The target is a DUF6591 domain-containing protein from Dysgonomonas capnocytophagoides, possibly just one domain of it.

Target sequence: MSCSDSKTIKVENAQIIDGNNNITGFIKVIENSYNIKSITIGTSEGSEIGVETTIEFKVLKDCSMYAFEEQSTYLLPKDKNGNVIRDDQNDSVKMTPQYLDDYNLINSSIGNRPKVTFIYMSPNNETQKNILENISSFEILVKTKKKEIPKELSPDSNKTSSSEWDKVLDSYEKYIDQYAKLYKKAQAGDMSAMTEYASMLEKANDLSSKLNGAKSDMSAAQIARFTKLQAKLISAVQ

Its site spans strands, loops and helices, and faces a 79-residue minibinder.

Starting binder: SRYRDRDIFFDPDVRQAVGFALMKWLKALGRPASMEEVVEAIKAKLRSLGIDPEKYAKFLTPENIKRWFGPDIEHYLER

Computed backbone of the complex, before any changes:
């Protein structure tokens, strides 16, 4: 009766840490009571004991997963004193998504409420027990990496003119055309195209994100062209 | 990290990097993928992370990939 396989915590103001500010203000944790429980996880080496919790978020701003080269999402459990719980190596415990559901944090419509299941496992069970016994709150750490736009493709706001935006749109169209070619090759089973396809898609999405943020600096004709190119990109994958 | 020798996907950084790339690729492909294609896509991503997929070949089996990613990728796989 004194042993517990679960614990419920009430979370009112979970902090989301995004050191690169790529998605600051894009998501929040829904205020709720959350259950943290012990689980058994099958691995290639047998069974491991872990801890699991499912957290609900709200999407506050639109975002495209294709604007990012990488995205990682972690839950950092905190004790009653507000300190992140440490593992047996004295490193901060980082719980990670069990499945691929965290991409929905940056690939969902405003107002959606995606859920992410976080797990923790380690070679020894003392850390899992310590988490379950001491968790009182948590914070969310998001690490993102945007794809760099080549310098000749990036607008310089201090020097940007109407002709400079036309050059950026020309480059965006080139990436879309190259993307469509790589997509066809990948669809036909050309495995060598997979890596270049992923790289090209990331470049196209990063450029699309930067152009979308720069609409106030473009002419009406340039905005119309940008909109047509976005439709062309969407059509190219159908 | 110290977790990779037990299972490459036990490393949370590797698992998330591979999973994110895999979902982007599967959603963009526009057709079902075979498990052979998934395995090769994962190997390509591991190489981009500086990880030799041959060192971890015993964990790059269809069964192990489905263990870690299965619920999210089943709809994108050939039957």
């Amino acid at each position: 009766m004194s042993c517990s396989d679960s614990k419920t915590i009430k979370v009112e103001n979970a902090q989301i840490i995004d050191g690169n500010n790529n998605i600051t203000g894009f998501i929040k944790v829904i205020e709720n009571s959350y259950n943290i429980k012990s689980i058994t996880i099958g691995t290639s080496e047998g069974s491991e004991i872990g801890v699991e919790t499912t957290i609900e978020f709200k999407v506050l701003k639109d975002c495209s997963m294709y604007a990012f080269e990488e995205q990682s999402t972690y839950l950092l459990p905190k004790d009653k004193n507000g300190n992140v719980i440490r593992d047996d190596q004295n490193d901060s415990v980082k719980m990670t998504p069990q499945y691929l559901d965290d991409y929905n944090l940056i690939n969902s419509s405003i107002g959606n409420r995606p859920k992410v299941t976080f797990i923790y496992m380690s070679p020894n069970n003392e850390t899992q027990k310590n988490i379950l016994e001491n968790i009182s709150s948590f914070e969310i750490l998001v690490k993102t990496k945007k794809k760099e736009i080549p310098k000749e493709l990036s607008p310089d706001s201090n020097k940007t003119s109407s002709s400079e935006w036309d050059k950026v749109l020309d480059s965006y169209e080139k990436y879309i055309d190259q993307y469509a070619k790589l997509y066809k090759k990948a669809q036909a089973g050309d495995m060598s195209a997979m890596t270049e396809y992923a790289s090209m898609l990331e470049k196209a999405n990063d450029l699309s994100s930067k152009l979308n943020g720069a609409k106030s600096d473009m002419s009406a004709a340039q905005i119309a062209r940008f909109t047509k190119l976005q439709a062309k990109l969407i059509s190219a994958v159908q | 990290s110290r977790y990779r020798d037990r299972d490459i996907f036990f490393d949370p950084d590797v698992r998330q990097a591979v999973g994110f790339a895999l979902m982007k690729w599967l959603k963009a492909l526009g057709r079902p993928a075979s498990m052979e294609e998934v395995v090769e896509a994962i190997k390509a991503k591991l190489r981009s992370l500086g990880i030799d997929p041959e060192k971890y070949a015993k964990f790059l089996t269809p069964e192990n990939i489905k263990r870690w990613f299965g619920p999210d990728i089943e709809h994108y796989l050939e039957r």

On the target, the strands present E70, S72, Y74 and T96, with E48 and M121 to P123 in nearby loops. One helical patch holds Y99, L100 and Y103, and another runs from A186 to E202. All the structures here, and every gain, loss or tie, are computed estimates rather than measurements. Mutations are always in the binder, and each step starts from the best design so far.

We begin with A to L at position 28, in the binder's first helix. The alanine rests against target Y197 and hydrogen-bonds to it through its backbone. For this mutation, predicted binding is steady. Leucine reaches target Y66, M194, Y197 and A198 but loses the hydrogen bond, so gain and loss may cancel. Alanine stays.

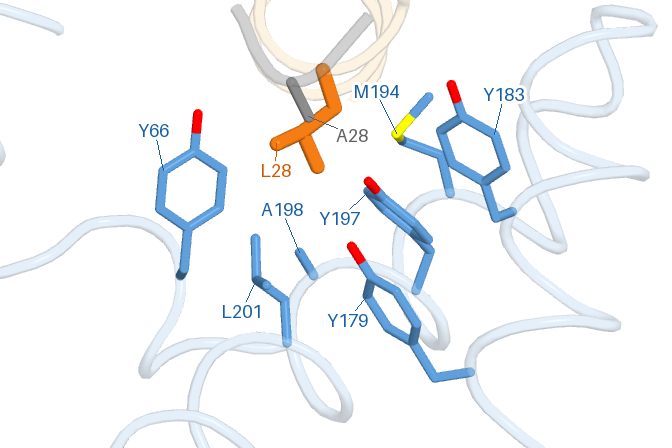
A to L at binder position 28 near target M194, Y197 and A198, with the old side chain gray, the new one orange and target residues blue. These views use one predicted model apiece and draw its polar contacts as dashes; the discussion ignores those that don't recur across predictions.

Next comes F to V at position 20, in the same helix. The ring lies against target M65, F68, E70, Q71, Y103 and I106. For this binder, the mutation is predicted to be binding-neutral. Valine only grazes target Q71 and Y99, but the binder shifts and finds contacts at target T43 to E45, which may compensate. Phenylalanine is retained.

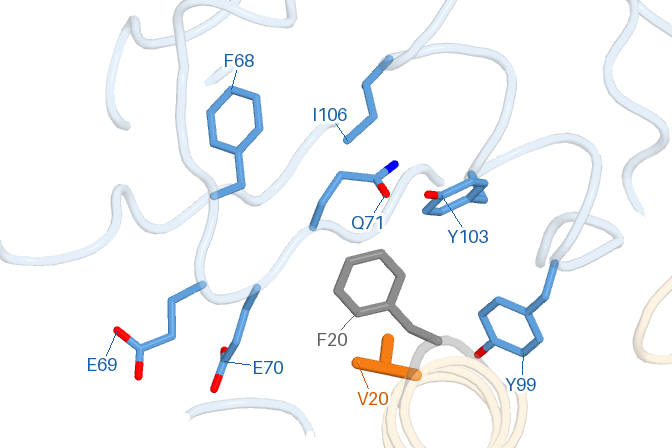
F to V at binder position 20, with target E70, Q71, Y103 and I106.

The following step combines G to R at position 19, M to R at 23, A to S at 28 and R to D at 67. Binder G19 skims target L100, M23 sits on L100 and Y103, A28 meets Y197, and R67 touches G42 and T43. This mutant is expected to bind less avidly than the best design so far, and is dropped. It has no reliable placement on the target. Crowding charged arginines against a hydrophobic patch is a plausible cause, though no mutation is isolated.

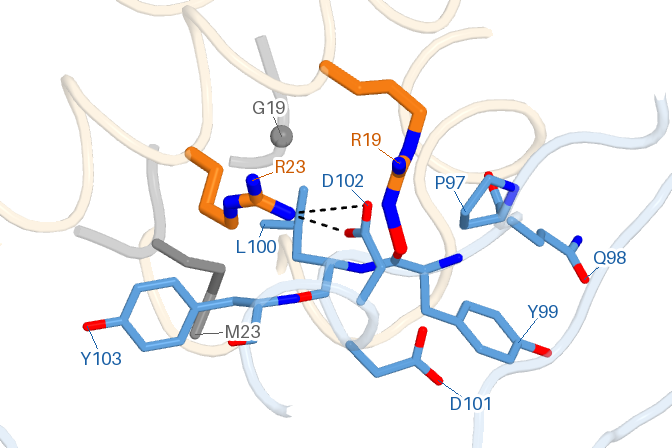
G to R at binder position 19 and M to R at 23, with target Y99, L100 and Y103.

Now consider P to A at position 71, where the proline in the binder's fourth helix leans on target Y99. Computed binding holds steady. Alanine makes no lasting target contact, suggesting that the proline's contact matters little. The design is left unchanged.

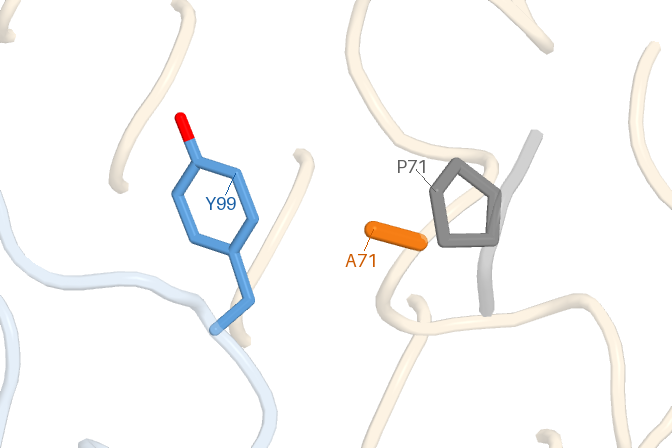
P to A at binder position 71, beside target Y99.

Another step brings G to F at position 19, F to Q at 20, A to E at 28 and R to Y at 31. Binder G19 lies by target L100, F20 covers the patch around Q71 and Y103, A28 meets Y197, and R31 hydrogen-bonds to the backbone of Q187. Together these are predicted to hinder binding, and are discarded. No dependable pose emerges. Both variants that enlarge G19 have fared poorly, hinting at limited room, but other mutations accompany each.

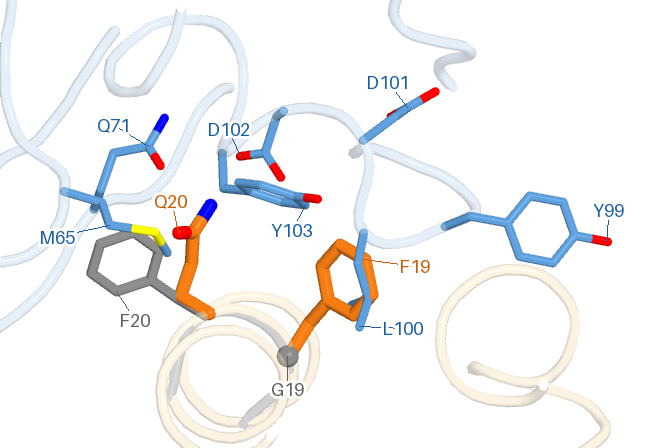
G to F at binder position 19 and F to Q at 20, with the variant laid onto the earlier design's pose near target Q71, L100 and Y103.

Then comes W to L at position 25, where the first-helix tryptophan presses on target M194. The mutant is expected to bind more avidly and becomes the best design so far. Leucine keeps M194 and adds target A198, and a smaller hydrophobic side chain probably fits this helical surface more easily. Contacts also change elsewhere, including a new salt bridge from binder R2 to target D91, so the benefit may not be purely local.

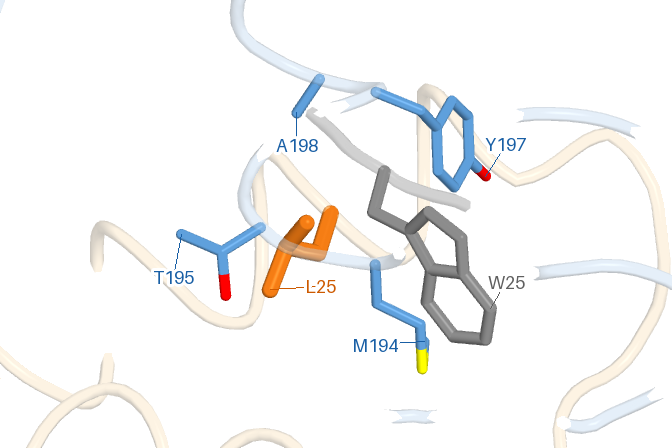
W to L at binder position 25, with target M194, T195 and A198.

With L25 in place, we try P to D at position 12, Q to R at 16, F to N at 20 and E to D at 37. Binder P12 touches target K94, F20 touches E70 and Q71, and E37 touches M191 and M194. Binder Q16 nestles among target S72, Y74, P97 and Y99 and hydrogen-bonds to D102. For this set, predicted binding is far lower, so it is set aside. Without a trustworthy pose, contacts cannot tell us which mutation is responsible.

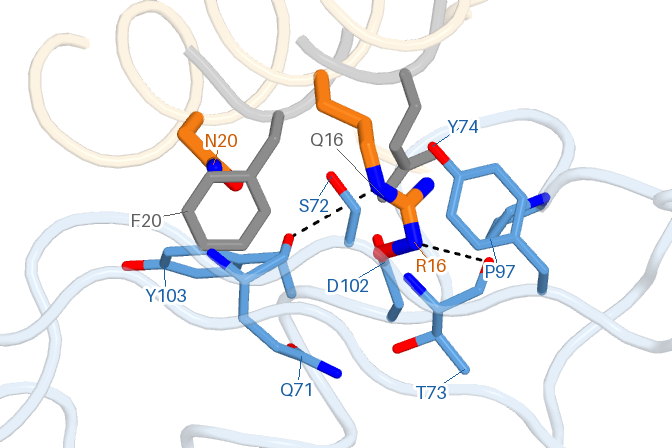
Q to R at binder position 16 and F to N at 20, with target Q71, S72, Y74 and D102.

The next mutation is R to Y at position 15, in the first helix. The arginine hydrogen-bonds to target T96, touches M121, and uses its backbone to bond to Y99. The swap is predicted to hinder binding severely, and arginine stays. The variant finds no convincing pose, perhaps because a rigid ring cannot reproduce arginine's reach and hydrogen bonding.

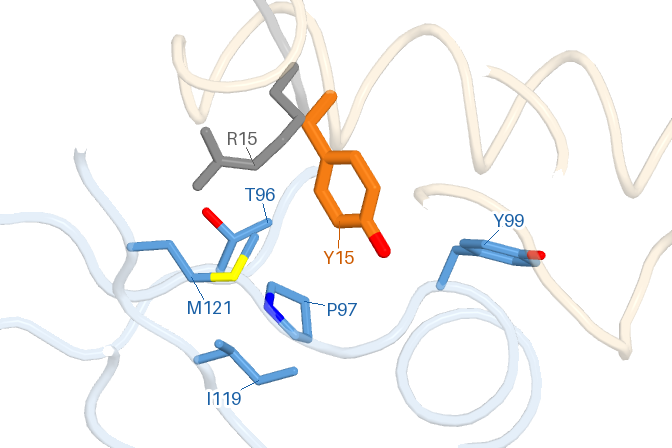
R to Y at binder position 15, with target T96, Y99 and M121.

Now Q to R at position 16 is tested alone, replacing the glutamine that sits among target S72, Y74, P97 and Y99 and bonds to D102. This mutant should, by the prediction, bind less avidly, and is not kept. Arginine hydrogen-bonds to target S72 and Y74, but the binder shifts. Binder F10 loses target S122 and P123, and binder D13 loses its salt bridge to K94. The longer side chain seems to win local bonds at its neighbours' expense.

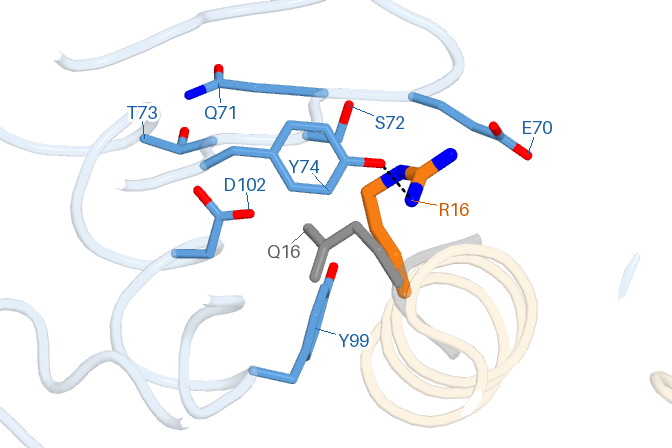
Q to R at binder position 16, with target S72, Y74, Y99 and D102.

We move to R to K at position 4, Q to S at 16, K to H at 27 and A to L at 44. Binder R4 has no stable target contact, Q16 occupies the spot just described, K27 lies on target Y103, and A44, in the second helix, brushes T195. Predicted binding is higher, and all four are carried forward. Binder K4 remains free and H27 keeps Y103. Binder S16 hydrogen-bonds to target S72 and, through its backbone, to Y99, while L44 reaches target M191 and S192. A compact polar residue at 16 and extra hydrophobic cover at 44 could both help, but neither can be credited separately.

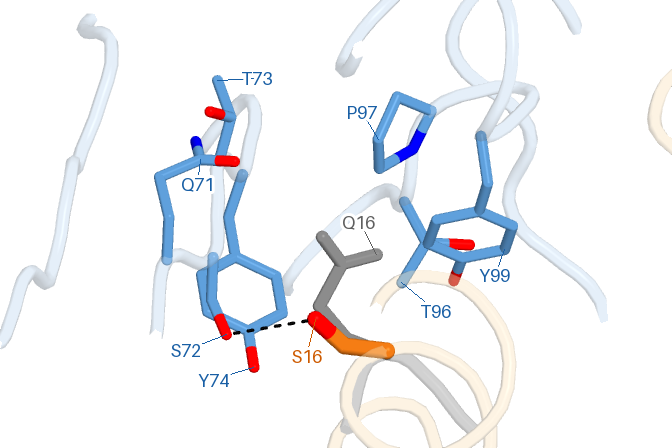
Q to S at binder position 16, with target S72, Y74 and Y99.

Next is R to N at position 67, where the fourth-helix arginine lies along target G42 and T43. For this binder, the mutation hinders predicted binding, so arginine remains. Asparagine touches target I41 and G42 and bonds to the G42 backbone. Meanwhile binder D72 loses its hydrogen bond to the backbone of target Y99 and sits near target D101. That meeting of like charges may outweigh the new bond.

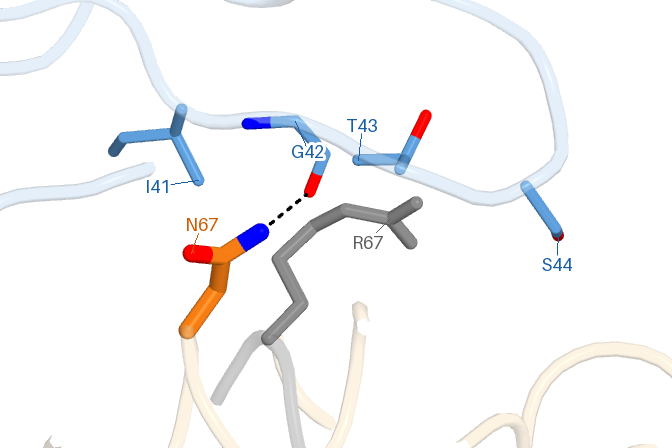
R to N at binder position 67, with target I41, G42 and T43.

We return to the first helix for R to M at position 15. The arginine now lies against target T96 and Y99, bonding to the former and, through its backbone, to the latter. The mutant is expected to bind far less avidly and is dropped. No reliable pose is found. Methionine is long and flexible, so this result, alongside tyrosine's, suggests that arginine's charged, hydrogen-bonding tip is what counts.

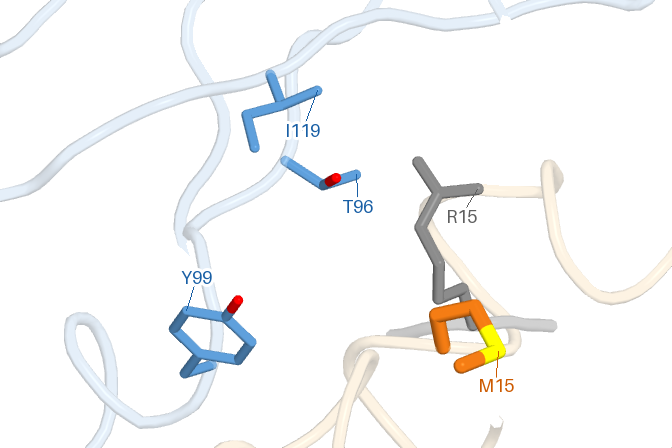
R to M at binder position 15, with target T96, Y99 and I119.

Another combination is R to L at position 6, D to Q at 7, A to Q at 28 and E to A at 37. Binder R6 forms a salt bridge with target E45 and touches P123, D7 grazes S44 and E45, A28 meets Y197 and A198, and E37 rests on M191. Computed binding is much lower, and none is kept. The binder shifts, with L6 and Q7 making no steady contact, A37 just reaching target M194, and Q28 moving to target Y66, L201 and N205. Losing the salt bridge and the backbone bond to Y197 may both contribute.

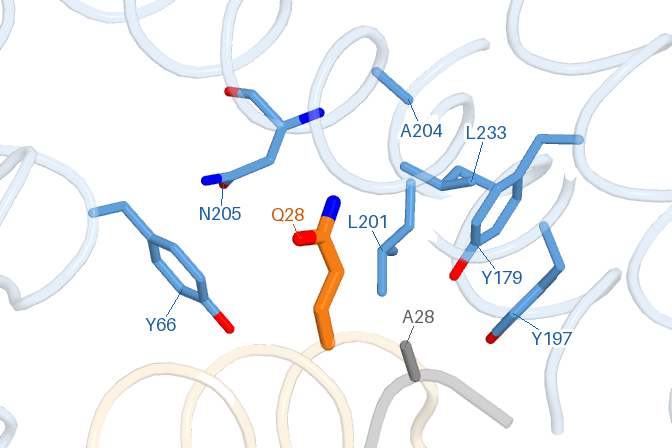
A to Q at binder position 28, with target Y66, Y197, L201 and N205.

Now take D to G at position 72, in the fourth helix. The aspartate sits against target Q98 and Y99 and hydrogen-bonds to the backbone of Y99 and L100. The mutation is predicted to hinder binding, so aspartate stays. Glycine keeps only a bond from its own backbone to Y99. Aspartate is well suited to accepting bonds from exposed backbone amides, which probably explains the cost.

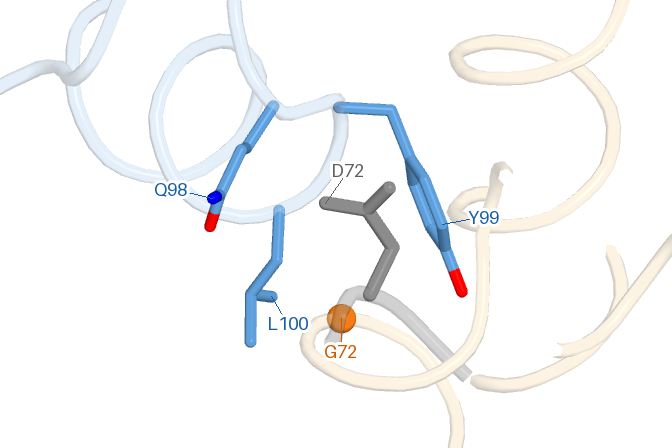
D to G at binder position 72, with target Q98, Y99 and L100.

Then we try F to Y at position 10, in the loop before the first helix. The ring lies against target E48, M121, S122 and P123. This mutant is expected to bind more avidly and becomes the best design so far. Tyrosine preserves those contacts and adds a hydrogen bond to E48. The likely advantage is that its hydroxyl finds a partner without disturbing the ring's fit.

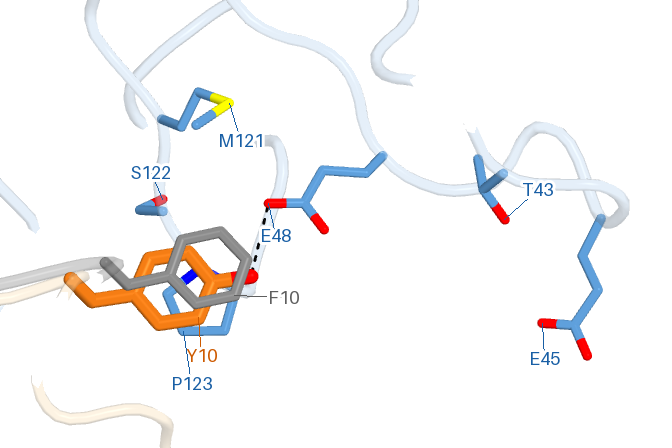
F to Y at binder position 10, with target E48, M121, S122 and P123.

From there come Y to M at position 10, E to W at 37, E to L at 40 and D to M at 72. Binder Y10 holds target E48 and M121 to P123, both glutamates rest on M191, and D72 bonds to the backbone of Y99 and L100. Predicted binding is far lower, and the set is discarded. In a shifted pose, binder M10 touches target T43, E48 and M121, W37 meets Y197 and L201, L40 meets M194, and M72 meets L100 and Y103. The added hydrophobic contact apparently cannot replace the hydrogen bonds lost at 10 and 72, though the effects are entangled.

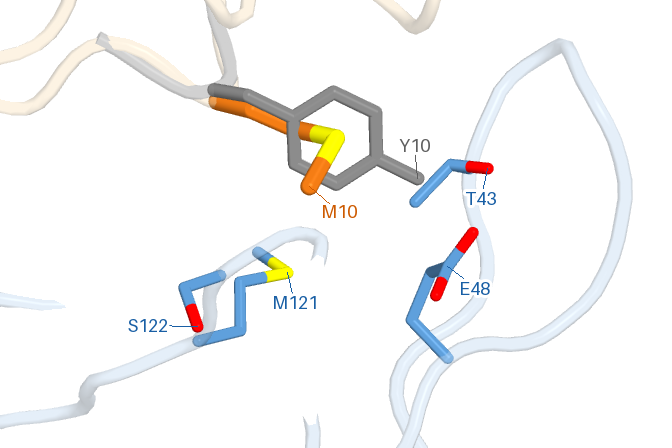
Y to M at binder position 10, with the old binder laid onto the new pose near target T43, E48 and M121.

The best design overall carries K4, Y10, S16, L25, H27 and L44. It is predicted to bind far better than the starting binder, with a confidently modelled interface.

Final binder: SRYKDRDIFYDPDVRSAVGFALMKLLHALGRPASMEEVVEAIKLKLRSLGIDPEKYAKFLTPENIKRWFGPDIEHYLER

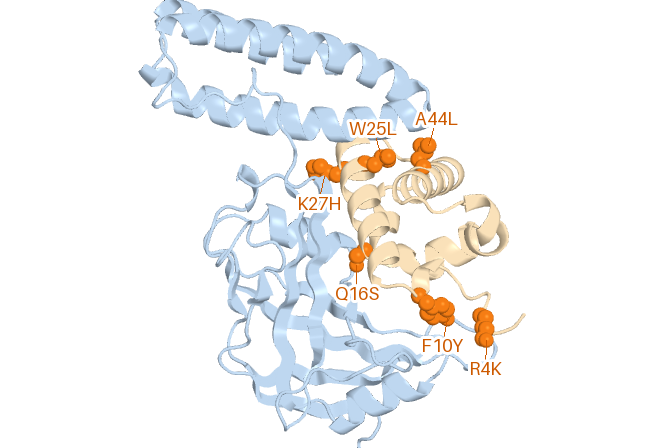
The final complex, with the target pale blue, the binder pale orange and side chains that differ from the start as orange spheres.

For this target, the predictions favor well-placed polar groups flanked by modest hydrophobic side chains. The clearest preferences are binder R15 bonding to target T96, D72 bonding to the backbone of Y99 and L100, and Y10 lying on M121 to P123 while bonding to E48. Leucine is preferred to tryptophan at binder position 25, against target M194, and arginine to asparagine at 67. A small polar residue at 16 and leucine at 44, by target M191, are supported only as part of a group. The final model also pairs binder D13 with target K94, K45 with E70, and M23 with L100 and Y103, though none was tested alone.

Binder positions 20, 28 and 71 each tolerate the one substitution tried in isolation, without a predicted gain. The predictions argue against replacing R15, putting arginine at 16, or stripping the side chain from 72, and they advise caution with bulk at 19 or with trading hydrogen bonds for more hydrophobic surface.